# Editing a nanobody against a nucleoside 2-deoxyribosyltransferase

The target is a nucleoside 2-deoxyribosyltransferase from Chloroflexota, possibly one domain of it: MSKIIKAREPFEEGFSVFLSGSVAGHDWRAGLVKRLKDRDIIFLDPRSDDYSSLKMTADDPTFREQVEWEGNGLEQASLIAMYFNHDSAAPITLLEFGLFARSGRLIVRCPKEYKYKAHVDVLCSRFGIEQVGTLDELASSILTRYSKTGRK

The starting binder is a nanobody, numbered sequentially along its chain: QVQLVESGGGLVQAGGSLRLSCAASGSIFSILYMGWYRQAPGKERELVAAILNNGSTNYADSVKGRFTISRDNAKNTVYLQMNSLKPEDTAVYYCNFDVLRPRGGLLKLDEYWGKGTPVTVSS

The two are predicted to dock like this:
């Protein structure tokens, strides 16, 4: 069975997927987890119930803990599922894309209507990053990689 | 489209060696996974050895120390060097690749299987 680790919760060992992307709109994260629920996959979900109440400054301890947790999760995750949405500029998602483009761990879903689709496409080609078109394809790609990482 | 072609199978006496090859042709950006599987009559297909694009390898316990997997990325080819062969190694051997392919300006991951190459180890 899959497990969800939320923002600022302790990390655990195992095959993990960091859920990077828009927090607005449809809950693509819940959809992805549901598709993969019968696998021993750890989902790292940067959302938190109190996110809208965080004081977004570098000297606020809770905000700093949030950003550090996100960074640590991206560094240690087995895969990074990166989900762009057409109605969001997603500047933090783009920042994470740039920081981890060379990691070999990104799978990107970027719809044709996304404002910066062309930049994402060119850089995905440059860095050998798989792109998928749907949540089903994202789940299928994650499953393929999960099954092939020595876990059988 | 991508096509996989195995070669190198055949009949060999116990204690002997064979080298299997599997080459991919077609529209290929890179290959993330190259694996060898085998299926003996009446048995389920099992993993023999695999190699990832980062060089990590995985071997079935029954072949560790006897079989060596390697890859040549310039030729899109995987090899399986099989030494100290035993009658229980008799099976049809299949290659399996996960391939990143250019498609519509994007890279898509697809899985491909070879048709199989039989290996018979006589006692």
């Amino acid at each position: 069975m899959s497990k969800i680790i939320k923002a600022r919760e302790p990390f655990e060992e195992g095959f993990s997927v960091f859920l990077s992307g828009s927090v607005a709109g449809h809950d693509w994260r819940a959809g992805l987890v549901k598709r993969l629920k019968d696998r021993d996959i750890i989902f790292l979900d940067p959302r938190s119930d109190d996110y809208s109440s965080l004081k977004m400054t570098a000297d606020d301890p809770t905000f700093r803990e949030q950003v550090e947790w996100e960074g640590n999760g991206l560094e240690q995750a087995s895969l990074i599922a990166m989900y762009f949405n057409h109605d969001s500029a997603a500047p933090i998602t783009l920042l994470e894309f740039g920081l981890f483009a060379r990691s070999g761990r990104l799978i990107v879903r970027c719809p044709k209507e996304y404002k910066y689709k062309a930049h994402v496409d060119v850089l995905c080609s440059r860095f050998g990053i798989e792109q998928v078109g749907t949540l089903d394809e994202l789940a299928s790609s994650i499953l393929t990689r999960y099954s092939k990482t020595g876990r059988k | 489209q991508v096509q996989l072609v195995e070669s190198g199978g055949g009949l060999v006496q116990a204690g002997g060696s064979l080298r299997l090859s599997c080459a991919a042709s077609g529209s290929i950006f890179s290959i993330l996974y190259m694996g060898w599987y085998r299926q003996a009559p009446g048995k389920e297909r099992e993993l023999v050895a695999a190699i990832l694009n980062n060089g990590s390898t995985n071997y079935a316990d029954s072949v560790k120390g006897r079989f060596t997997i390697s890859r040549d990325n310039a030729k899109n080819t995987v090899y399986l060097q099989m030494n100290s062969l035993k009658p229980e190694d008799t099976a049809v051997y299949y290659c399996n690749f996960d391939v990143l392919r250019p498609r519509g300006g994007l890279l898509k991951l697809d899985e491909y299987w070879g048709k199989g190459t039989p290996v018979t180890v006589s006692s």

The site on the target spans a helix carrying Asp121 and Ser125, a loop from Gly128 to Gly133, and a later helix carrying Glu137, Thr144, Arg145 and Lys148. Every structure here is modelled, and every effect on binding is a computational judgment of that model, not a measurement.

Each variant is built on the reference, the best design so far, and compared with it.

## Variant 1

In the binder's CDR3, leucine 107 goes to isoleucine and lysine 108 to glycine. Leu107 rests on the target's Gly128 and shares a backbone hydrogen bond with Gln131, while Lys108 grazes the loop and Glu137.

The pair is predicted to impair binding, and the variant has no reliable placement. Branching near the backbone, followed by a flexible glycine, may unsettle the pairing with Gln131.

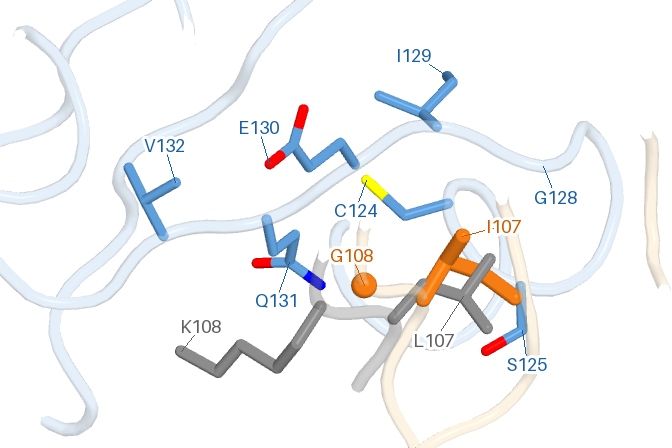
Leucine 107 to isoleucine and lysine 108 to glycine near the target's Gly128 and Gln131, with old side chains gray, new ones orange and target residues blue. Here and below, any dashes link polar atoms that lie close in one sampled model; the text follows the consensus of the predictions, so the two can differ.

## Variant 2

The binder takes leucine 52 to methionine and leucine 109 to tyrosine. Leu52, in CDR2, brushes the target's Lys148, and Leu109 lies against Glu130.

Predicted binding is impaired, with the docking left uncertain. Tyrosine may be too bulky at 109, though methionine could share the blame.

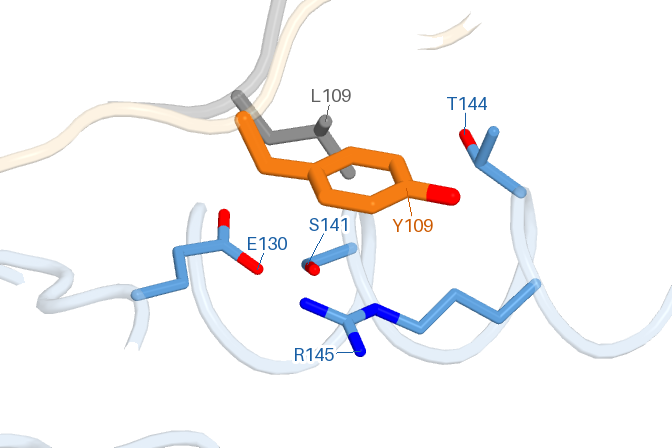
Leucine 109 to tyrosine beside the target's Glu130 and Thr144.

## Variant 3

Next come leucine 106 to proline and glutamate 111 to aspartate. The binder's Leu106 touches the target's Asp121, and Glu111 forms a salt bridge with Lys148.

These edits are expected to impair binding, and no dependable pose emerges. Proline may constrain CDR3 awkwardly, and aspartate keeps the charge but may not reach the lysine.

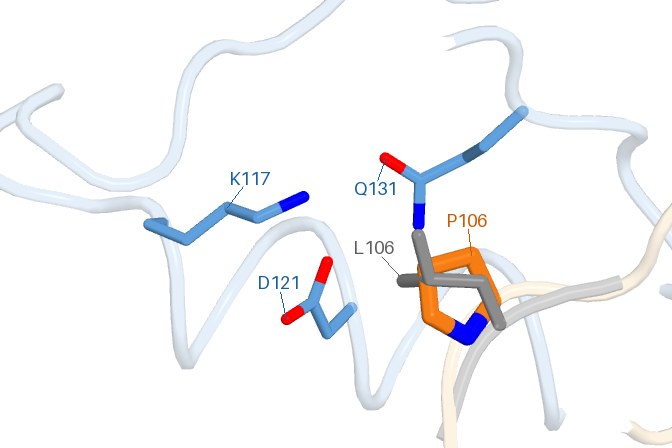
Leucine 106 to proline near the target's Asp121 and Gln131.

## Variant 4

This variant combines aspartate 98 to glutamate with leucine 109 to tryptophan. The binder's Asp98 makes a salt bridge to the target's Lys148, and Leu109 meets Glu130.

The model predicts impaired binding and cannot settle on an arrangement. Both replacements are larger, so crowding is plausible.

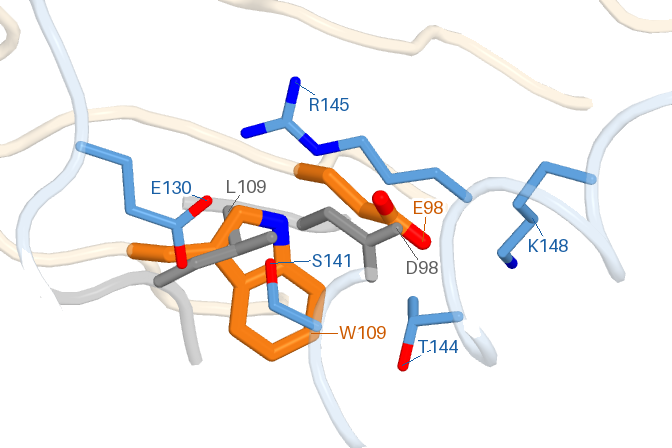
Leucine 109 to tryptophan and aspartate 98 to glutamate around the target's Glu130 and Lys148.

## Variant 5

The edits are phenylalanine 29 to proline, in CDR1, and asparagine 96 to serine. The binder's Phe29 leans on the target's Gly128, and Asn96 hydrogen bonds to Lys148.

Together they are predicted to impair binding, leaving the pose in doubt. Proline removes an aromatic surface, and serine may be too short for the hydrogen bond.

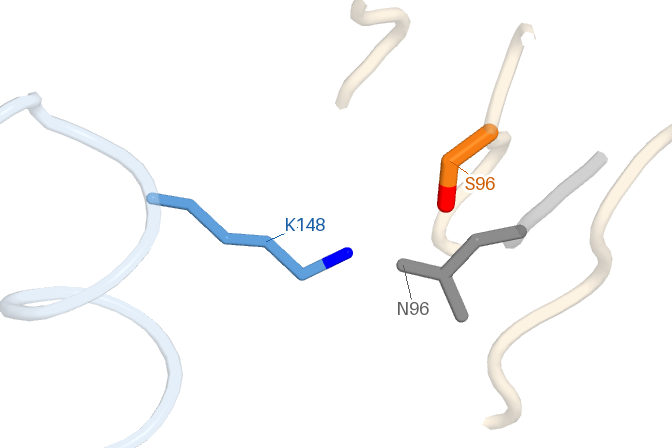
Asparagine 96 to serine near the target's Lys148.

## Variant 6

Here the binder has leucine 100 to tyrosine and leucine 107 to methionine. Leu100 sits against the target's Glu130, and Leu107 against Gly128.

Binding is again predicted to be impaired, without a trustworthy complex. Leucine's shape may suit this loop better than a ring or a longer, flexible chain.

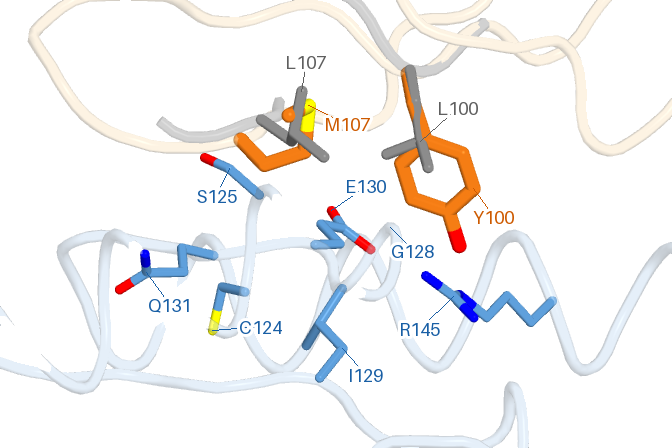
Leucine 107 to methionine and leucine 100 to tyrosine, laid onto the reference pose near the target's Gly128 and Glu130.

## Variant 7

Leucine 32 to aspartate accompanies leucine 100 to arginine. The binder's Leu32 lightly touches the target's Arg145, and Leu100 contacts Glu130.

The calculation points to impaired binding and gives no firm placement. Each new charge is opposite to its target neighbour's, but these leucines probably cover the nonpolar stems of those side chains, a job that charged groups do poorly.

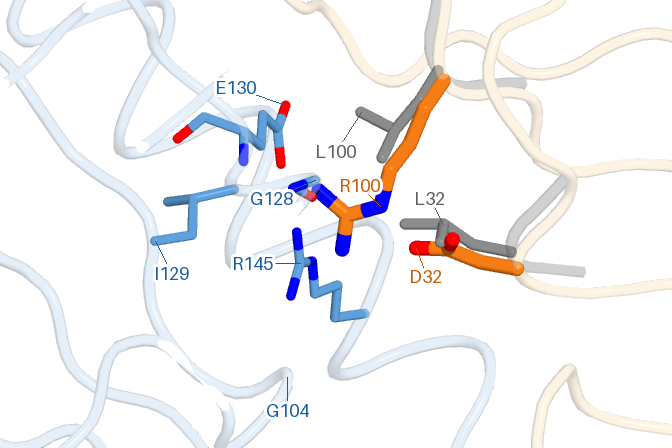
Leucine 100 to arginine and leucine 32 to aspartate near the target's Glu130 and Arg145.

## Variant 8

The binder receives tyrosine 33 to aspartate and leucine 109 to histidine. Tyr33 lies along the target's Lys148, and Leu109 along Glu130.

This combination is predicted to impair binding, and its orientation is unresolved. Both edits trade hydrophobic surface for polarity, which may weaken the packing.

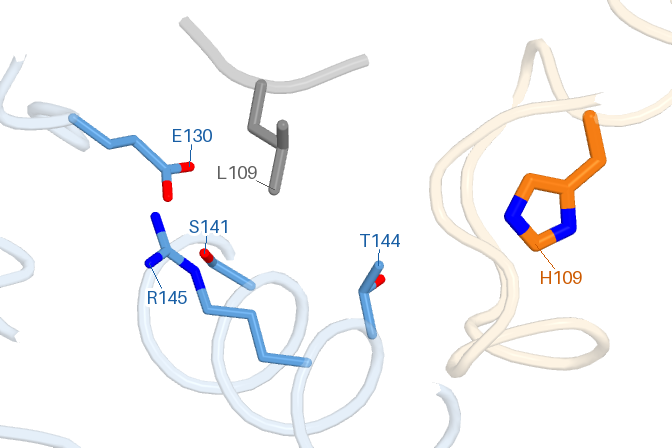
Leucine 109 to histidine, laid onto the reference pose beside the target's Glu130 and Thr144.

## Variant 9

Asparagine 58 to tyrosine, in CDR2, comes with leucine 106 to methionine. The binder's Asn58 skims the target's Gly150, and Leu106 touches Asp121.

The pair is predicted to improve binding and becomes the reference. Met106 now lies against the target's Gln131, while Tyr58 finds no consistent partner. Methionine's flexibility may help it fit the loop, but neither edit is tested alone.

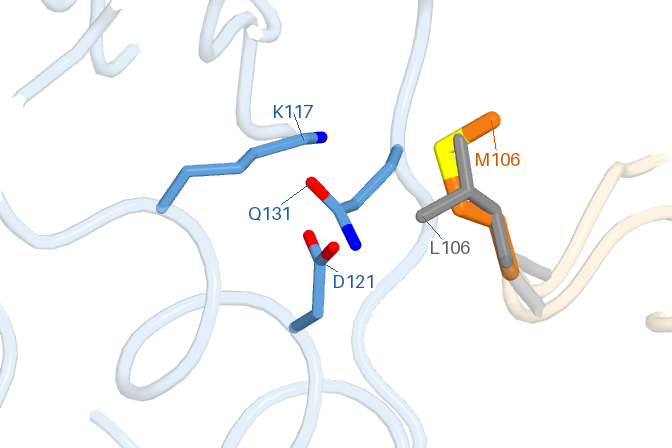
Leucine 106 to methionine near the target's Asp121 and Gln131.

## Variant 10

Two binder residues that contact the target's Glu130 change: leucine 100 to isoleucine and leucine 109 to isoleucine.

The edits are predicted to impair binding greatly, and the model loses confidence in the pose. Isoleucine matches leucine in size and is also hydrophobic, so shape probably matters at one or both positions.

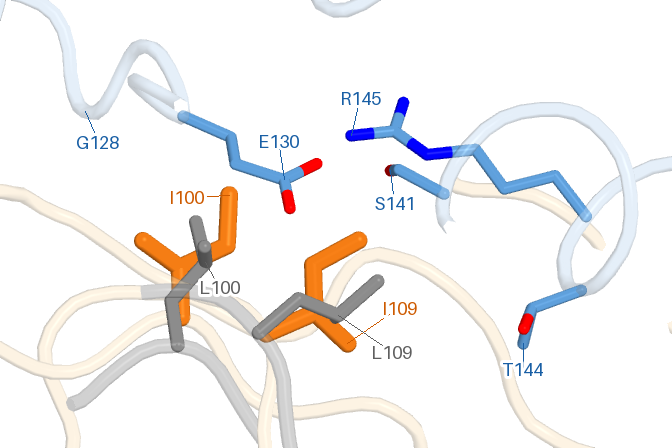
Leucine 109 and leucine 100, each changed to isoleucine, around the target's Glu130.

## Variant 11

This variant carries tyrosine 33 to glutamine and leucine 100 to asparagine. The binder's Tyr33 rests on the target's Lys148, and Leu100 on Glu130.

Modelled binding is severely impaired, with no convincing docking. Amides can hydrogen bond to charged residues, but here they may not repay the lost nonpolar contact.

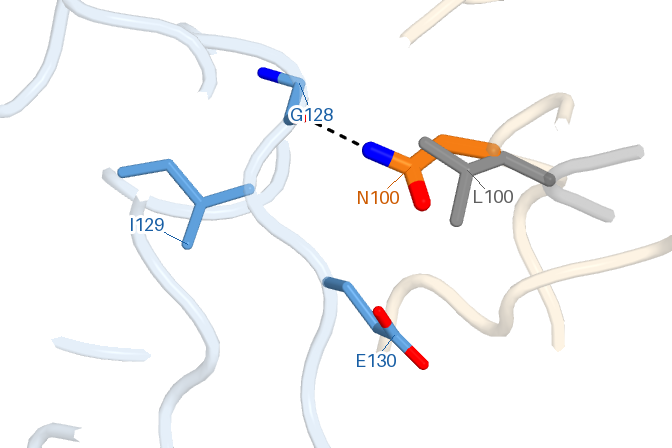
Leucine 100 to asparagine beside the target's Gly128 and Glu130.

## Variant 12

Asparagine 96 to valine is paired with leucine 109 to threonine. The binder's Asn96 hydrogen bonds to the target's Lys148, and Leu109 touches Glu130.

The prediction is heavily impaired binding and an uncertain placement. Valine's side chain cannot accept a hydrogen bond, and threonine offers less packing surface, so either could be responsible.

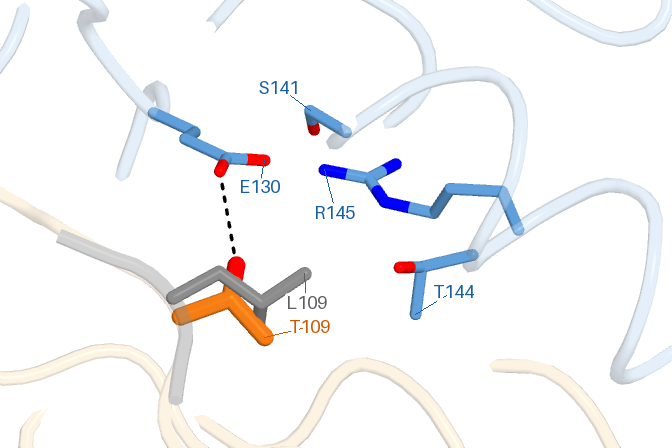
Leucine 109 to threonine near the target's Glu130 and Thr144.

## Variant 13

The edits are aspartate 98 to valine and leucine 100 to tyrosine. The binder's Asp98 presses against the target's Lys148 and forms a salt bridge with it, while Leu100 meets Glu130.

They are predicted to impair binding sharply, and no pose is well supported. Valine may sit poorly beside the lysine's charge, although Tyr100 also features in variant 6 and could be the cause.

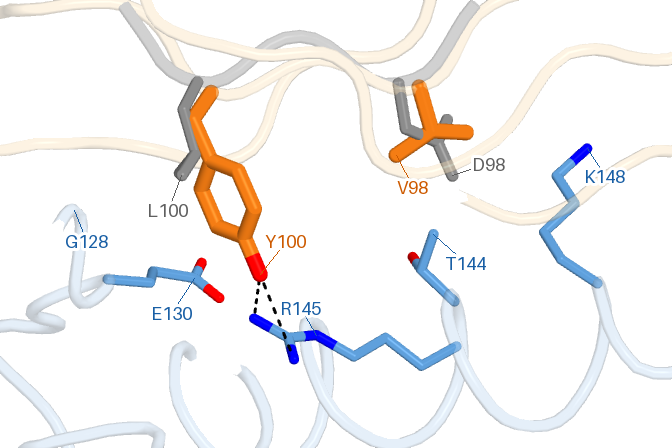
Leucine 100 to tyrosine and aspartate 98 to valine near the target's Glu130 and Lys148.

## Variant 14

Aspartate 98 to serine is joined by aspartate 110 to glutamine. The binder's Asp98 has its salt bridge to the target's Lys148, whereas Asp110 has no lasting contact.

This variant is predicted to improve binding greatly and takes over as the reference. Ser98 only brushes the target's Thr144 and Lys148, and Gln110 still has no regular partner. New packing appears elsewhere: the binder's Tyr33, Leu47 and Tyr58 meet the target's Arg145, Lys148 and Thr149, respectively.

A small polar residue at 98 may let the helix settle closer, or shedding negative charge may help. Either way, that salt bridge looks dispensable.

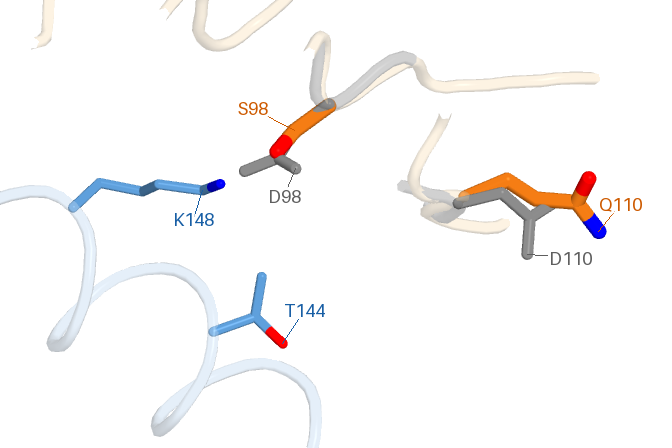
Aspartate 98 to serine and aspartate 110 to glutamine, with the target's Thr144 and Lys148.

## Variant 15

The binder now takes leucine 32 to glycine and leucine 107 to methionine. Leu32 grazes the target's Arg145, while Leu107 covers Gly128 and Ile129 and bonds to the Gln131 backbone.

Predicted binding is strongly impaired. Gly32 has no stable contact, and Met107 shifts to the target's Ser125, keeping the backbone bond and adding another hydrogen bond to Gln131. The binder's Leu100 gains the target's Gly128, but Leu109 loses Thr144. The lost packing may outweigh these gains.

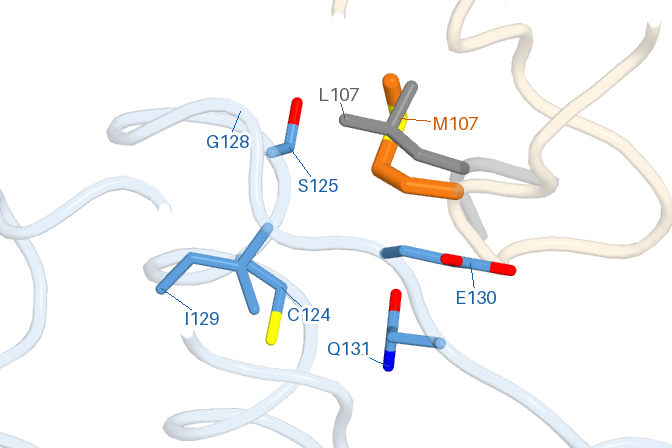
Leucine 107 to methionine among the target's Ser125, Gly128, Ile129 and Gln131.

## Variant 16

Leucine 32 to threonine comes with leucine 100 to phenylalanine. The binder's Leu32 is in light contact with the target's Arg145, and Leu100 lies on Glu130.

A large impairment of binding is predicted, with the arrangement unclear. Phenylalanine is hydrophobic but may be the wrong shape, and threonine may fall short of the arginine.

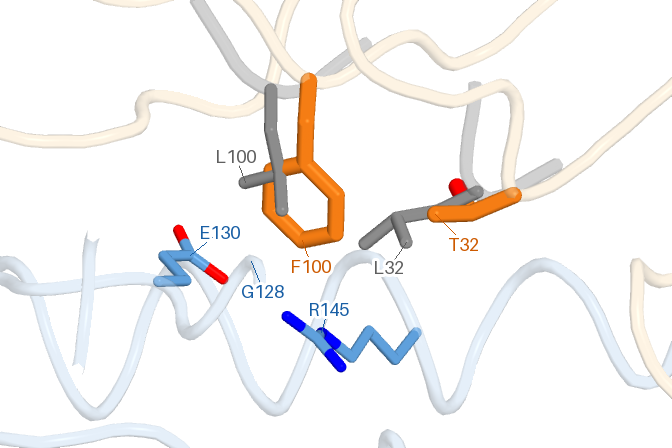
Leucine 100 to phenylalanine and leucine 32 to threonine near the target's Glu130 and Arg145.

## Variant 17

The edits are tyrosine 33 to isoleucine and leucine 52 to phenylalanine. The binder's Tyr33 touches the target's Arg145 and Lys148, while Leu52 now makes no persistent contact.

The model predicts that they improve binding, so both enter the reference. Ile33 keeps the same partners, and Phe52 reaches the target's Lys148. That lysine also gains packing from the binder's Tyr37 and a hydrogen bond from Ser98. Shrinking one side chain while enlarging the other may enclose it more snugly.

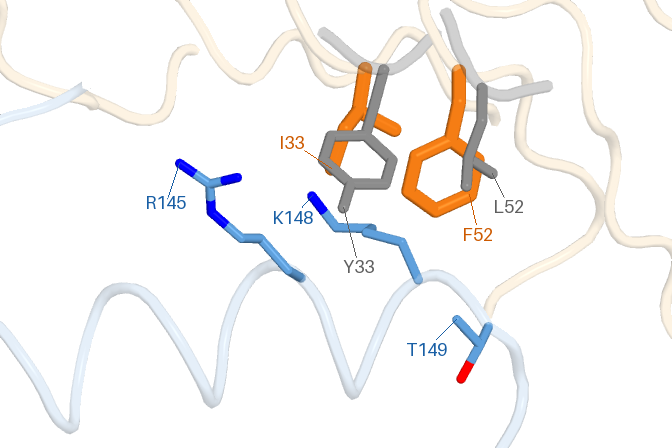
Tyrosine 33 to isoleucine and leucine 52 to phenylalanine around the target's Arg145, Lys148 and Thr149.

## Variant 18

Isoleucine 33 to valine is combined with leucine 107 to phenylalanine. The binder's Ile33 spans the target's Arg145 and Lys148, and Leu107 covers Gly128 and Ile129.

This pair is predicted to impair binding substantially. Val33 loses the target's Arg145, and Phe107 loses Ile129 while keeping the backbone bond to Gln131. The binder's Tyr37 trades packing for a hydrogen bond to Lys148, Ser98 loses its own bond, and Leu109 leaves Glu130. Valine may be too short and the ring too bulky.

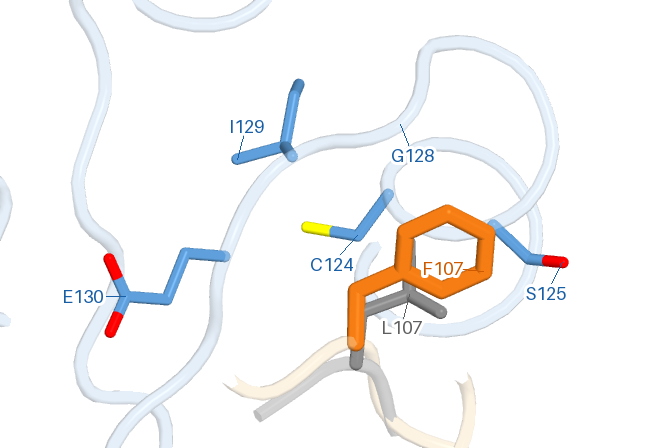
Leucine 107 to phenylalanine beside the target's Gly128 and Ile129.

## What this target wants

The best design overall is variant 17: QVQLVESGGGLVQAGGSLRLSCAASGSIFSILIMGWYRQAPGKERELVAAIFNNGSTYYADSVKGRFTISRDNAKNTVYLQMNSLKPEDTAVYYCNFSVLRPRGGMLKLQEYWGKGTPVTVSS

It carries Ile33, Phe52, Tyr58, Ser98, Met106 and Gln110. Its interface is modelled with confidence, and it is predicted to bind far better than the start.

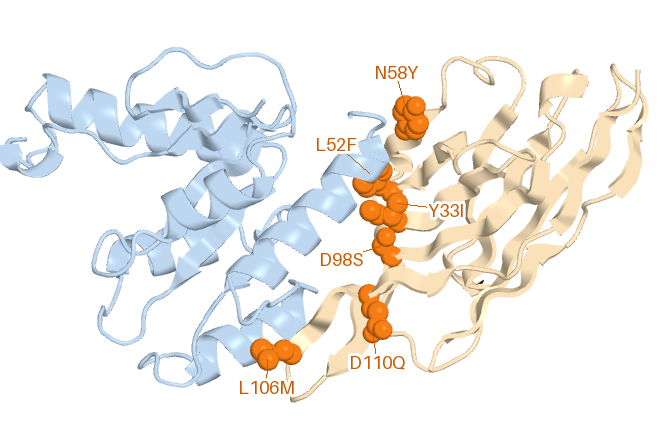
The final complex, with the target pale blue, the binder pale orange and side chains that differ from the start as orange spheres.

The predictions favor surrounding the target's Lys148 with hydrophobic and aromatic side chains, here the binder's Ile33, Tyr37, Leu47 and Phe52. Asn96 and a small, polar Ser98 supply hydrogen bonds, and Glu111 a salt bridge. Nearby, the binder's Leu32 and Ile33 cover the target's Arg145, and Tyr58 rests on Thr149 and Gly150.

Along the target's loop, they favor keeping the binder's leucines: Leu100 on Glu130, Leu109 on Glu130 and Thr144, and Leu107 on Gly128 and Ile129, with its backbone bonded to Gln131. The binder's Met106 also lies against Gln131, while Lys108 bonds to that residue's backbone and forms a salt bridge with the target's Glu137.

The predictions discourage replacing the binder's leucines at 32, 100, 107 and 109, placing polar or very short side chains at 33, and choosing a charge simply because the opposite one is nearby. Since every edit comes in a pair, these remain inferences about single positions.